The target is a phosphoenolpyruvate-utilizing N-terminal domain-containing protein from Lactobacillaceae.

Target sequence: VGIDKSYLLVDPSLAFPYNEKIKDVAAEESRLDKALSASKDDLKKIEAKAEKNLGKEEAEVFQAHITILSDPELVSGIKAQIEHKQINAESALKNVTDNYIATFETMTDNAYMQERAADIRDIAKRVTSH

Starting minibinder sequence: SQAENDRVAKGFLDDAEMVLDKLAETQKRVKALEGEGDEENPDLQAARHLKGNNMFLFNFAKAFAKVYAKEPKYRRRARRLQRRFERILAQ

The predicted pose of the binder on its target:
């Protein structure tokens, strides 16, 4: 029942058809932009509640997530996959974030960084839910 | 605890610096391949992809370092790493 099982189950329990082709790149990129914006709005609300209820330090994690979702390399990487591979936005996001996780894991064996792979996955799940 | 937060912040900054070492190597390779003039070279496209990954990972590690960095010395280190990041990209 470990975290490794959740990674293995992603394919059979994916909420979206993995690598399914699309016909309208502009529409899919618009859908991505809306999902990113909605995810950042959710995180801002969560950050505000955390700051009020738990304090500024506890809220800072959510600000870090907002910063990551705003990263130009993330957004352009996803759009490049949609444009070049003609795949849905959910698959493009998964491919980009999986590459980030793999790259990061080759650089560090720090236990805290293993937890950060989970953060990248959590951010991806939030965007996909939109 | 404060001691645990300091260890975590240092760890993220160490990781960010390691990513910058990789980014410097990748930027050098991108520039060398661009100098050859073949924009359709698959090696150039792969190097540019790796460069983007390293840029993202630097910003990721730096963002989380700030979550745990409570003392000014960690914020100063983050600013130094940011300046190095910018210098690498300006090459």
């Amino acid at each position: 029942v470990g975290i490794d099982k959740s990674y293995l189950l992603v394919d059979p329990s994916l909420a979206f058809p993995y690598n399914e082709k699309i016909k309208d790149v502009a529409a899919e990129e618009s859908r991505l932009d809306k999902a990113l914006s909605a995810s950042k709005d959710d995180l801002k609300k969560i950050e505000a509640k955390a700051e009020k209820n738990l304090g500024k330090e506890e809220a800072e994690v959510f600000q870090a997530h907002i910063t990551i979702l705003s990263d130009p390399e993330l957004v352009s990487g996803i759009k490049a996959q949609i444009e070049h591979k003609q795949i849905n936005a959910e698959s493009a996001l998964k491919n980009v974030t999986d590459n980030y996780i793999a790259t990061f894991e080759t650089m560090t064996d720090n236990a805290y960084m293993q937890e950060r792979a989970a953060d990248i996955r959590d951010i991806a799940k939030r965007v996909t839910s939109h | 605890s404060q001691a645990e937060n300091d260890r975590v912040a240092k760890g993220f900054l160490d990781d960010a610096e390691m990513v910058l070492d990789k980014l410097a190597e990748t930027q050098k390779r991108v520039k060398a391949l661009e100098g050859e003039g073949d924009e359709e070279n698959p090696d150039l496209q792969a190097a540019r992809h790796l460069k983007g990954n390293n840029m993202f990972l630097f910003n990721f590690a730096k963002a989380f370092a700030k979550v745990y960095a409570k003392e000014p010395k960690y914020r100063r280190r983050a600013r130094r790493l940011q300046r190095r990041f910018e210098r690498i990209l300006a090459q």

Every structure and binding effect described here is a computed prediction, and none has been measured in a laboratory.

Q: What does F12L+N53D+F64K do to the starting design?

A: The combination is predicted to be severely damaging, so the starting design remains the incumbent, the best so far. In that design, binder Phe12 on helix 1 rests against target Met113 and Arg116. On helix 2, Asn53 meets target Tyr100, and Phe64 covers target Ala64, Ile68, Arg116 and Asp119. The variant has no reliable modelled placement, and no single replacement can be blamed.

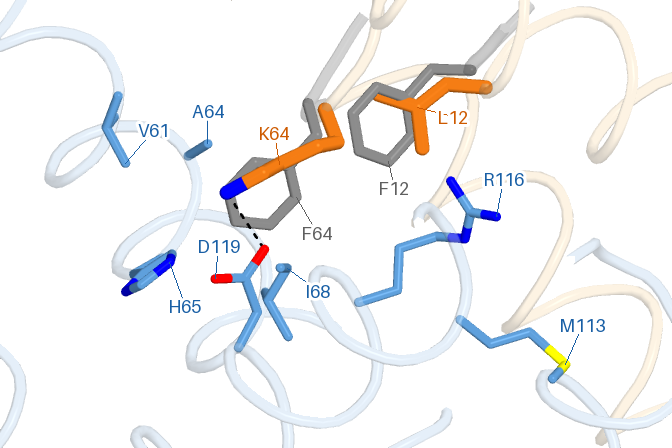
F64K and F12L, with old side chains in gray, new ones in orange, and target residues including Ile68, Met113, Arg116 and Asp119 in blue. Dashes in these pictures mark polar contacts in a single prediction; the description keeps to bonds found in a majority of the models.

Q: How does K22A, on helix 1, fare?

A: It is predicted to be tolerated, and the incumbent stays. Binder Lys22 lies against target Met107, which the short alanine only grazes. Elsewhere, binder Asp15 gains a salt bridge to target Arg116. The long side chain at position 22 appears dispensable here.

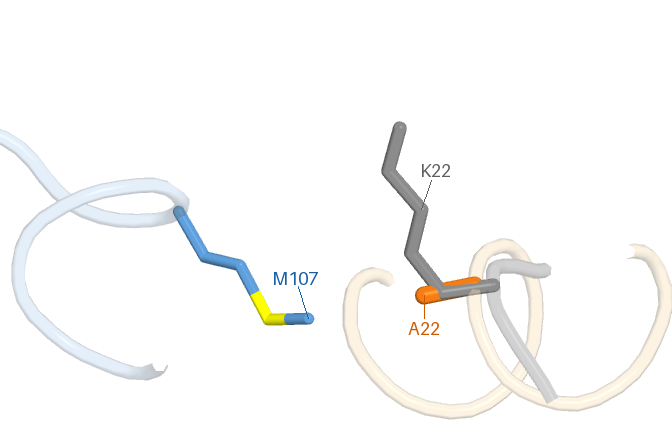
K22A beside target Met107.

Q: What happens with D15E+M55I+F56L?

A: This round brings a large predicted loss. In the incumbent, Asp15 touches target Met113, Met55 touches target Glu73, and Phe56 nestles among target Ile68, Asp71, Leu74 and Tyr100. Leucine may fill that last site poorly, but the variant cannot be placed with confidence and the other replacements could contribute.

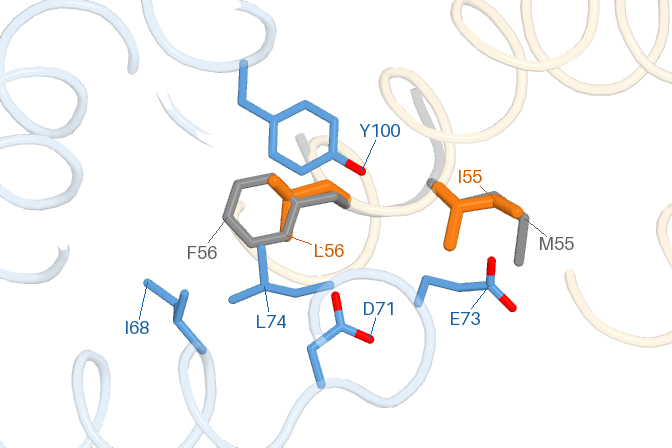
F56L and M55I with target Ile68, Asp71, Glu73, Leu74 and Tyr100.

Q: What about F60L+Y68Q+K70Y?

A: The set is predicted to be strongly damaging. Binder Phe60 sits against target Ile68, Phe104, Arg116 and Ile120, while binder Tyr68 only brushes that arginine. From a loop, binder Lys70 touches target Glu57 and forms a salt bridge with target Glu60. Losing a central ring and a paired charge could both hurt, though there is no dependable new complex to inspect.

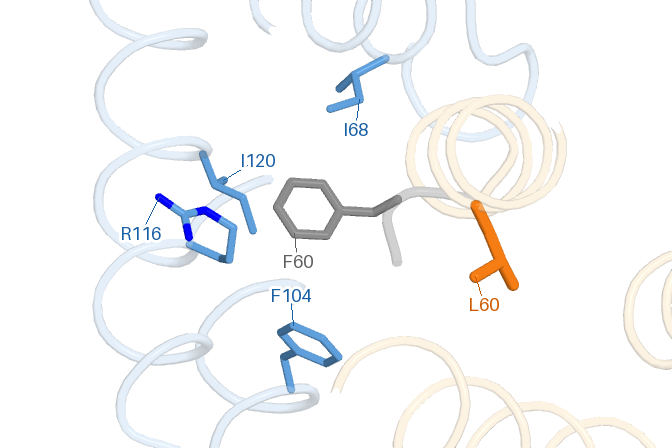
F60L overlaid on the incumbent's pose, with target Ile68, Phe104, Arg116 and Ile120.

Q: How does D15A+F56Y+F64L compare with the incumbent?

A: A large predicted loss follows, with no convincing bound arrangement. The binder gives up an acid near target Met113, adds a hydroxyl to the ring by target Leu74 and Tyr100, and loses the ring over target Ala64. Burying a hydroxyl without a partner can be costly, which is one possible explanation among several.

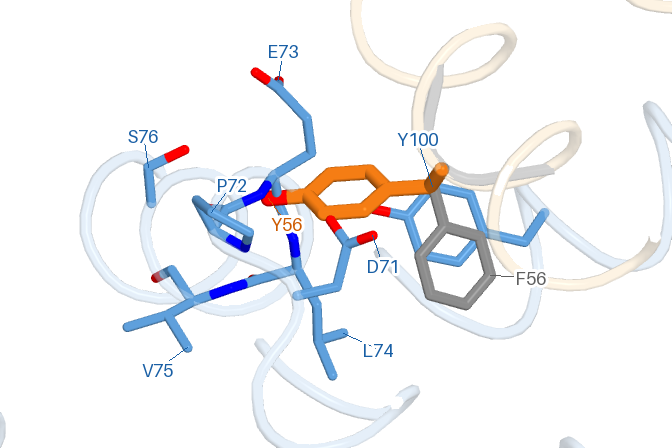
F56Y superimposed on the incumbent's pose, near target Asp71, Glu73, Leu74 and Tyr100.

Q: What does F60K do on its own?

A: This replacement is predicted to be severely damaging, and the model no longer settles on a pose. Binder Phe60 faces the hydrophobic target residues Ile68, Phe104 and Ile120, along with Arg116. Lysine would put a positive charge into oily surroundings next to another positive charge, so the site probably needs a bulky nonpolar group.

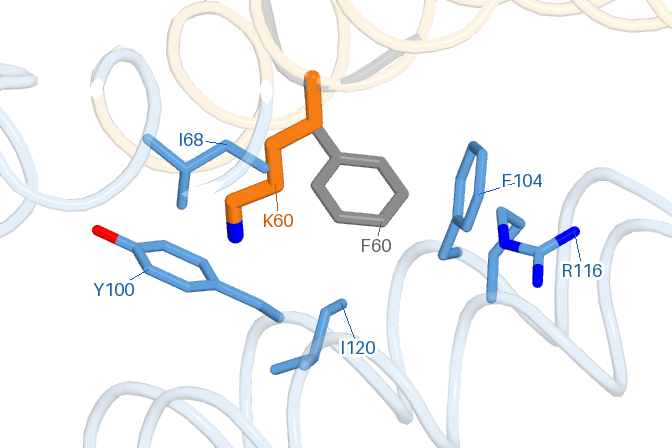
F60K laid onto the incumbent's pose, among target Ile68, Tyr100, Phe104, Arg116 and Ile120.

Q: What comes of V8W+F56I+V67L?

A: The predicted loss is large, and the variant's placement is uncertain. Binder Val8, against target Tyr112, and binder Val67, against target Glu60 and Val61, both grow, while Phe56 trades its flat ring for a branched chain. All remain hydrophobic, which suggests that shape matters at one or more of these positions.

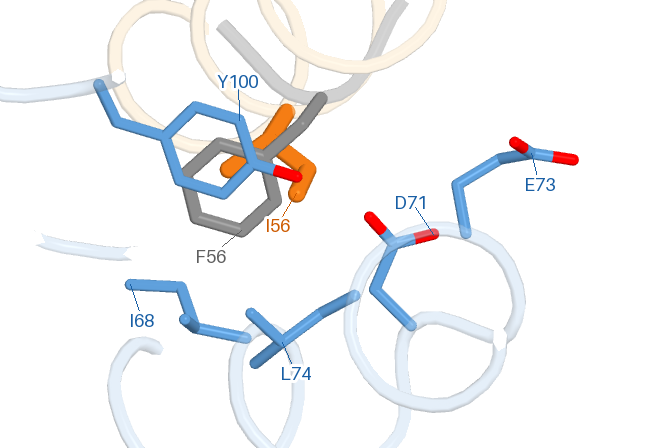
F56I with target Ile68, Asp71, Glu73, Leu74 and Tyr100.

Q: What does F64K do on its own?

A: It is predicted to be advantageous, and the variant becomes the incumbent. Binder Phe64 lies across target Ala64, Ile68, Arg116 and Asp119, whereas Lys64 forms a salt bridge with that aspartate. Binder Asp15 also pairs with target Arg116, Phe60 reaches target Asp119, and Ala63 meets target Ile68. Matching the acid's charge seems worth more than covering it with a ring. The first round's loss therefore probably involves F12L or N53D, alone or in combination with the lysine.

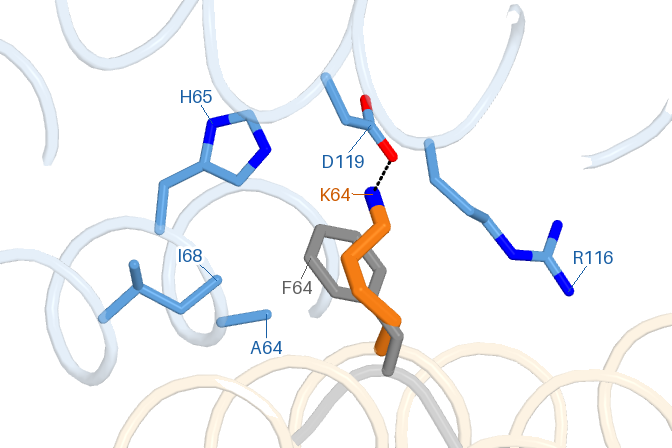
F64K with target Ala64, His65, Ile68, Arg116 and Asp119.

Q: With Lys64 in place, how does F12Y+D15E+G52R fare?

A: It is predicted to be strongly damaging. Binder Phe12 leans on target Arg116, Asp15 pairs with that arginine and touches target Phe104, and Gly52 hardly reaches target Glu73. A longer acid or a bulky arginine might disturb the fit, but without a trustworthy pose the cause stays open.

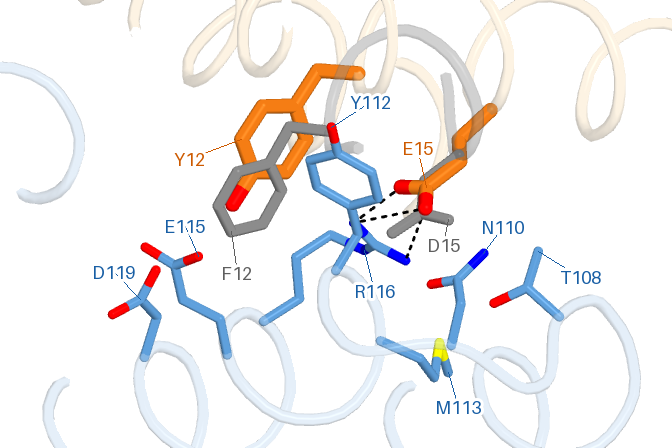
D15E and F12Y near target Asn110, Tyr112, Met113 and Arg116.

Q: What is the effect of F12L+L50Y+F56Y?

A: The result is a large predicted loss, with no secure placement. The binder loses its ring against target Arg116, enlarges a residue that skims target Thr103, and adds a hydroxyl at position 56. F12L and F56Y each recur from earlier losses, so both are suspects, though neither is isolated.

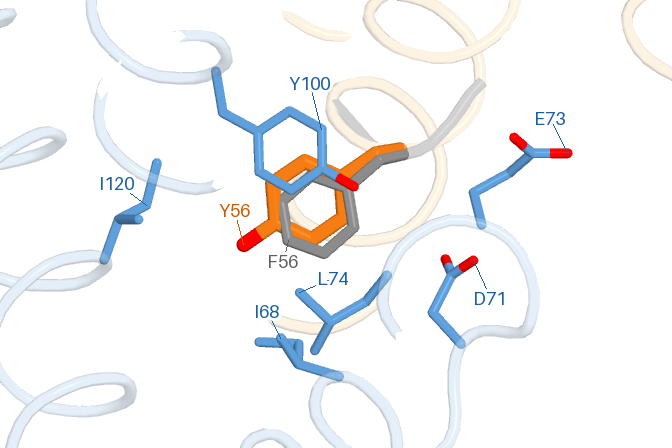
F56Y overlaid on the incumbent's pose, near target Ile68, Asp71, Leu74, Tyr100 and Ile120.

Q: And F12Y alone?

A: The replacement is predicted to be tolerated, leaving the incumbent unchanged. Binder Tyr12 rests on target Arg116 just as phenylalanine does, and Lys64 adds packing against target Asp119. The ring keeps its role, and the hydroxyl seems to matter little.

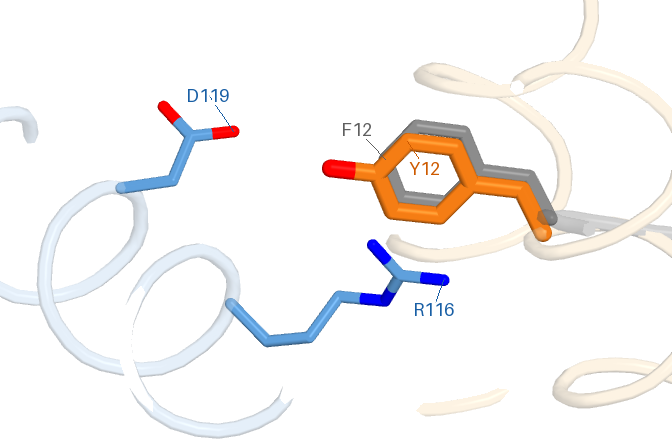
F12Y beside target Arg116 and Asp119.

Q: What happens with D15L+A63E+K64R?

A: This round is predicted to be severely damaging. Leucine cannot keep binder Asp15's salt bridge to target Arg116, glutamate puts a charge where Ala63 meets the hydrophobic target Ile68, and arginine reshapes the partner of target Asp119. Any of these could contribute, and no credible pose emerges to separate them.

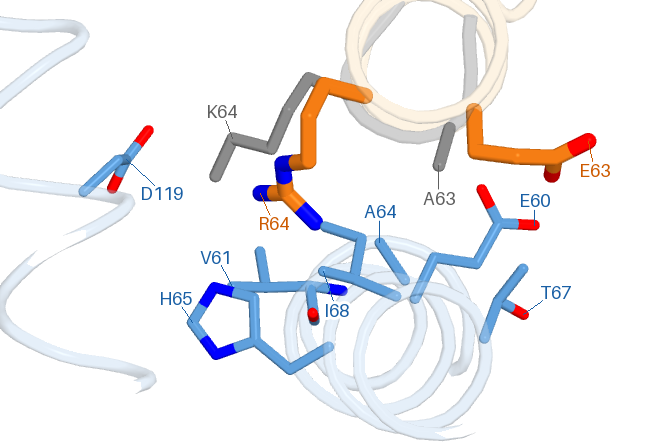
K64R and A63E laid onto the incumbent's pose, near target Ala64, His65, Ile68 and Asp119.

Q: How does F12Y+K22E+H49N compare?

A: It gives a predicted gain, and all three replacements enter the incumbent. Binder Tyr12 keeps the contact with target Arg116, Glu22 keeps the one with target Met107, and Asn49 gives up histidine's faint touch on target Asn99. These contacts do not explain the gain. Since F12Y alone is neutral, the other replacements or the combination presumably matter.

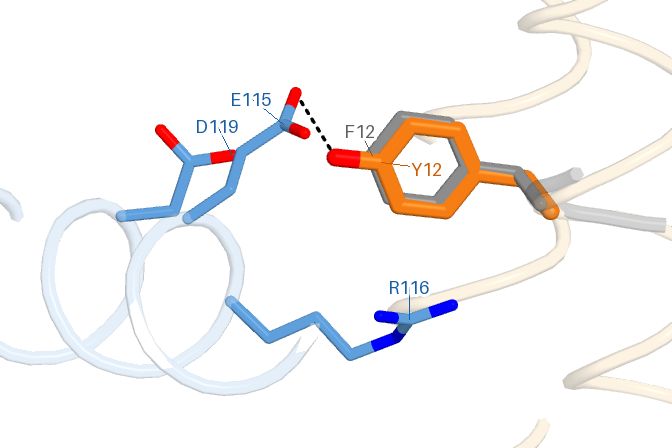
F12Y with target Glu115, Arg116 and Asp119.

Q: What about E22K+N54L+N59R?

A: The set is predicted to be advantageous and is carried forward. Binder position 22 returns to lysine, still against target Met107. On helix 2, Asn54 only grazes target Thr103 and Met107, while Leu54 settles against the methionine. Arg59 exchanges asparagine's hydrogen bond to target Asp71 for a salt bridge, and lies along target Asp71 and Pro72. Both the nonpolar contact and the charge pair are plausible contributors, but this round cannot separate them.

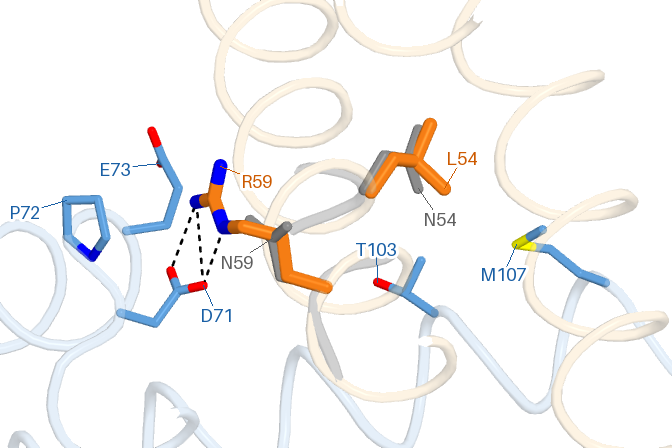
N59R and N54L with target Asp71, Pro72, Glu73, Thr103 and Met107.

Q: What does G11A+D15E+G35A, all on helix 1, do?

A: It produces a predicted loss. Binder Glu15 keeps aspartate's contacts with target Phe104 and Arg116 but loses the hydrogen bond to target Asn110. Binder Leu57 also parts from target Tyr100, and Phe60 from target Phe104. Neither alanine makes a steady target contact, so suspicion falls on the longer acid.

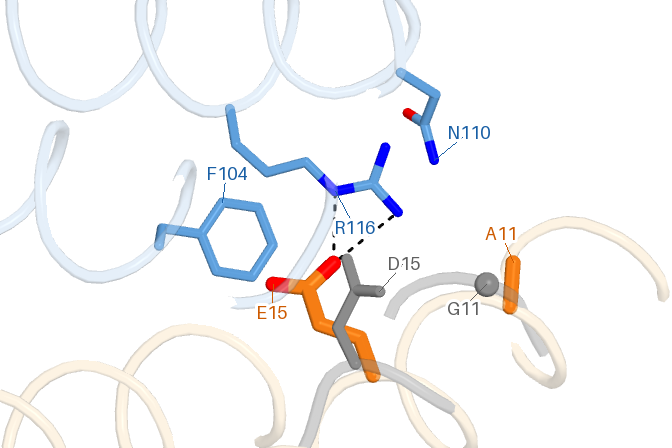
D15E and G11A with target Phe104, Asn110 and Arg116.

Q: How does G11A fare by itself?

A: It is predicted to be tolerated and is not carried forward. Binder Gly11 scarcely meets target Arg116, while Ala11 rests against target Tyr112. There appears to be room for a methyl group, with little benefit from it.

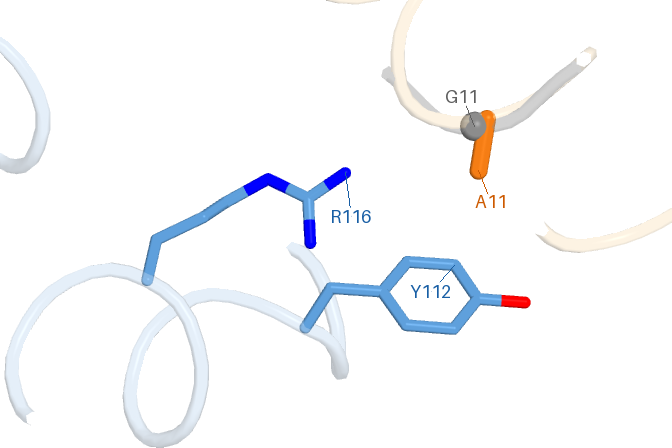
G11A beside target Tyr112 and Arg116.

Q: And F56L by itself?

A: The predicted loss is large, and the binder has no reliable placement. Its Phe56 normally sits among target Ile68, Asp71, Leu74 and Tyr100. Leucine is hydrophobic too, so the site probably depends on the ring's size and flatness. The losses in rounds containing isoleucine or tyrosine here are consistent with a close fit to phenylalanine.

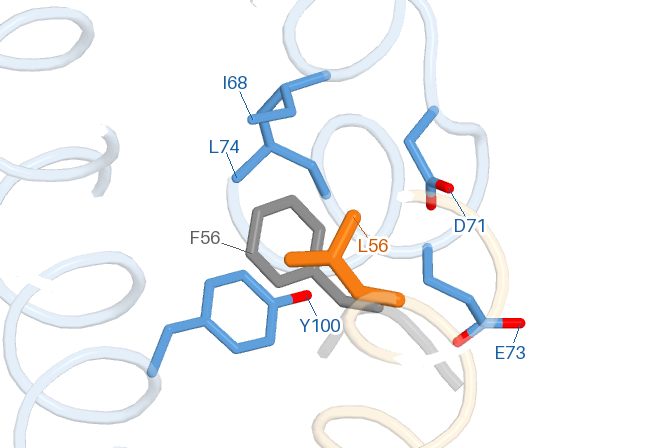
F56L among target Ile68, Asp71, Glu73, Leu74 and Tyr100.

Q: What comes of Y12E+V19I+M55S?

A: The combination is predicted to be strongly damaging. Binder Glu12 replaces ring packing on target Arg116 with a salt bridge, but sits near the like-charged target Glu115. Ile19 keeps valine's contact with target Met107 but loses target Phe104, and Ser55 loses methionine's contact with target Glu73. Binder Lys22, Leu57 and Arg59 part from target Met107, Tyr100 and Pro72 respectively, and Lys64 approaches the positive target Arg116. Lost packing and charge repulsion seem to outweigh the new contacts.

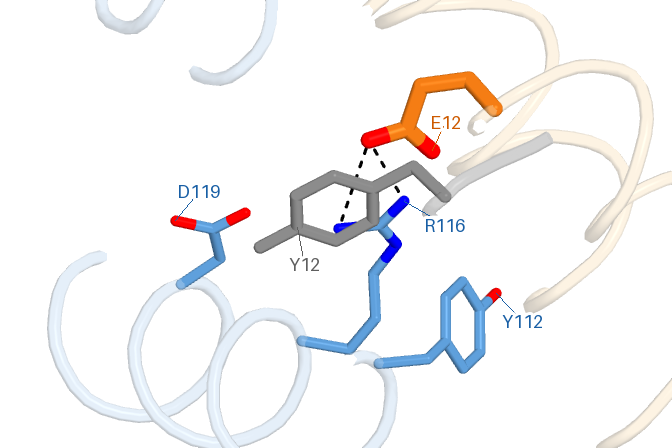
Y12E with target Tyr112, Arg116 and Asp119.

Q: What does D15E do alone?

A: It is predicted to be damaging, and the incumbent stays. Binder Glu15 retains the salt bridge to target Arg116 and the contact with target Phe104, but the hydrogen bond to target Asn110 disappears again. Leu57 leaves target Tyr100, and Phe60 trades target Phe104 for target Arg116. One extra methylene apparently shifts the neighbouring packing, which could also account for the loss with G11A+D15E+G35A.

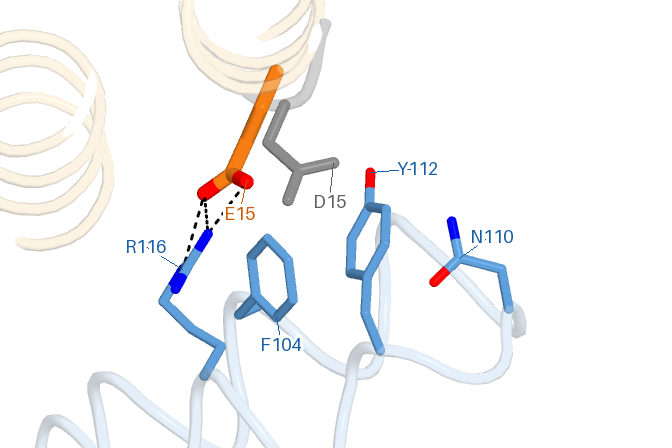
D15E with target Phe104, Asn110, Tyr112 and Arg116.

The best design overall carries F12Y+H49N+N54L+N59R+F64K. It shows a large predicted gain over the start and has a confidently modelled interface.

Final sequence: SQAENDRVAKGYLDDAEMVLDKLAETQKRVKALEGEGDEENPDLQAARNLKGNLMFLFRFAKAKAKVYAKEPKYRRRARRLQRRFERILAQ

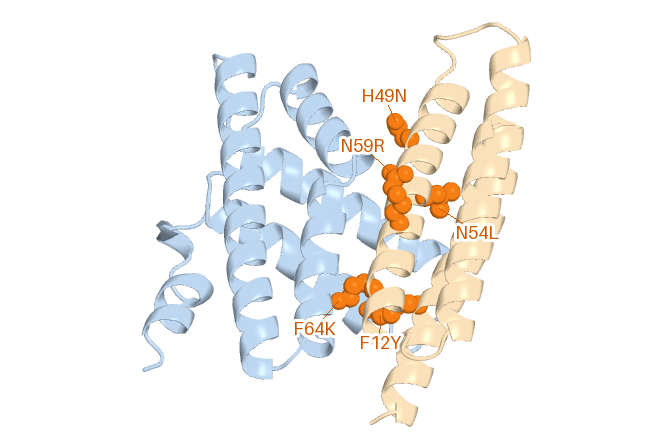
The whole final complex, with the target in pale blue, the binder in pale orange, and side chains that differ from the start as orange spheres.

The predictions favor a hydrophobic centre on binder helix 2. Phe56 fits against target Ile68, Leu74 and Tyr100, and Phe60 against target Ile68, Phe104 and Ile120. Leu57 supports them on target Tyr100 and Phe104, while binder Met18, Val19 and Leu54 gather around target Met107.

Around that centre, they favor positive side chains facing the target's acids. Lys64 opposite target Asp119 has the clearest support, joined by Arg59 at target Asp71 and Lys70 at target Glu57 and Glu60. On helix 1, they favor phenylalanine or tyrosine at position 12 against target Arg116, and the short Asp15, which engages both that arginine and target Asn110.

The replacements most clearly worth avoiding are leucine at binder position 56, lysine at 60 and glutamate at 15, each predicted to be damaging alone. Other changes to Phe56 or Phe60, and removal of the ring at 12, also look risky, though that evidence comes only from combined replacements.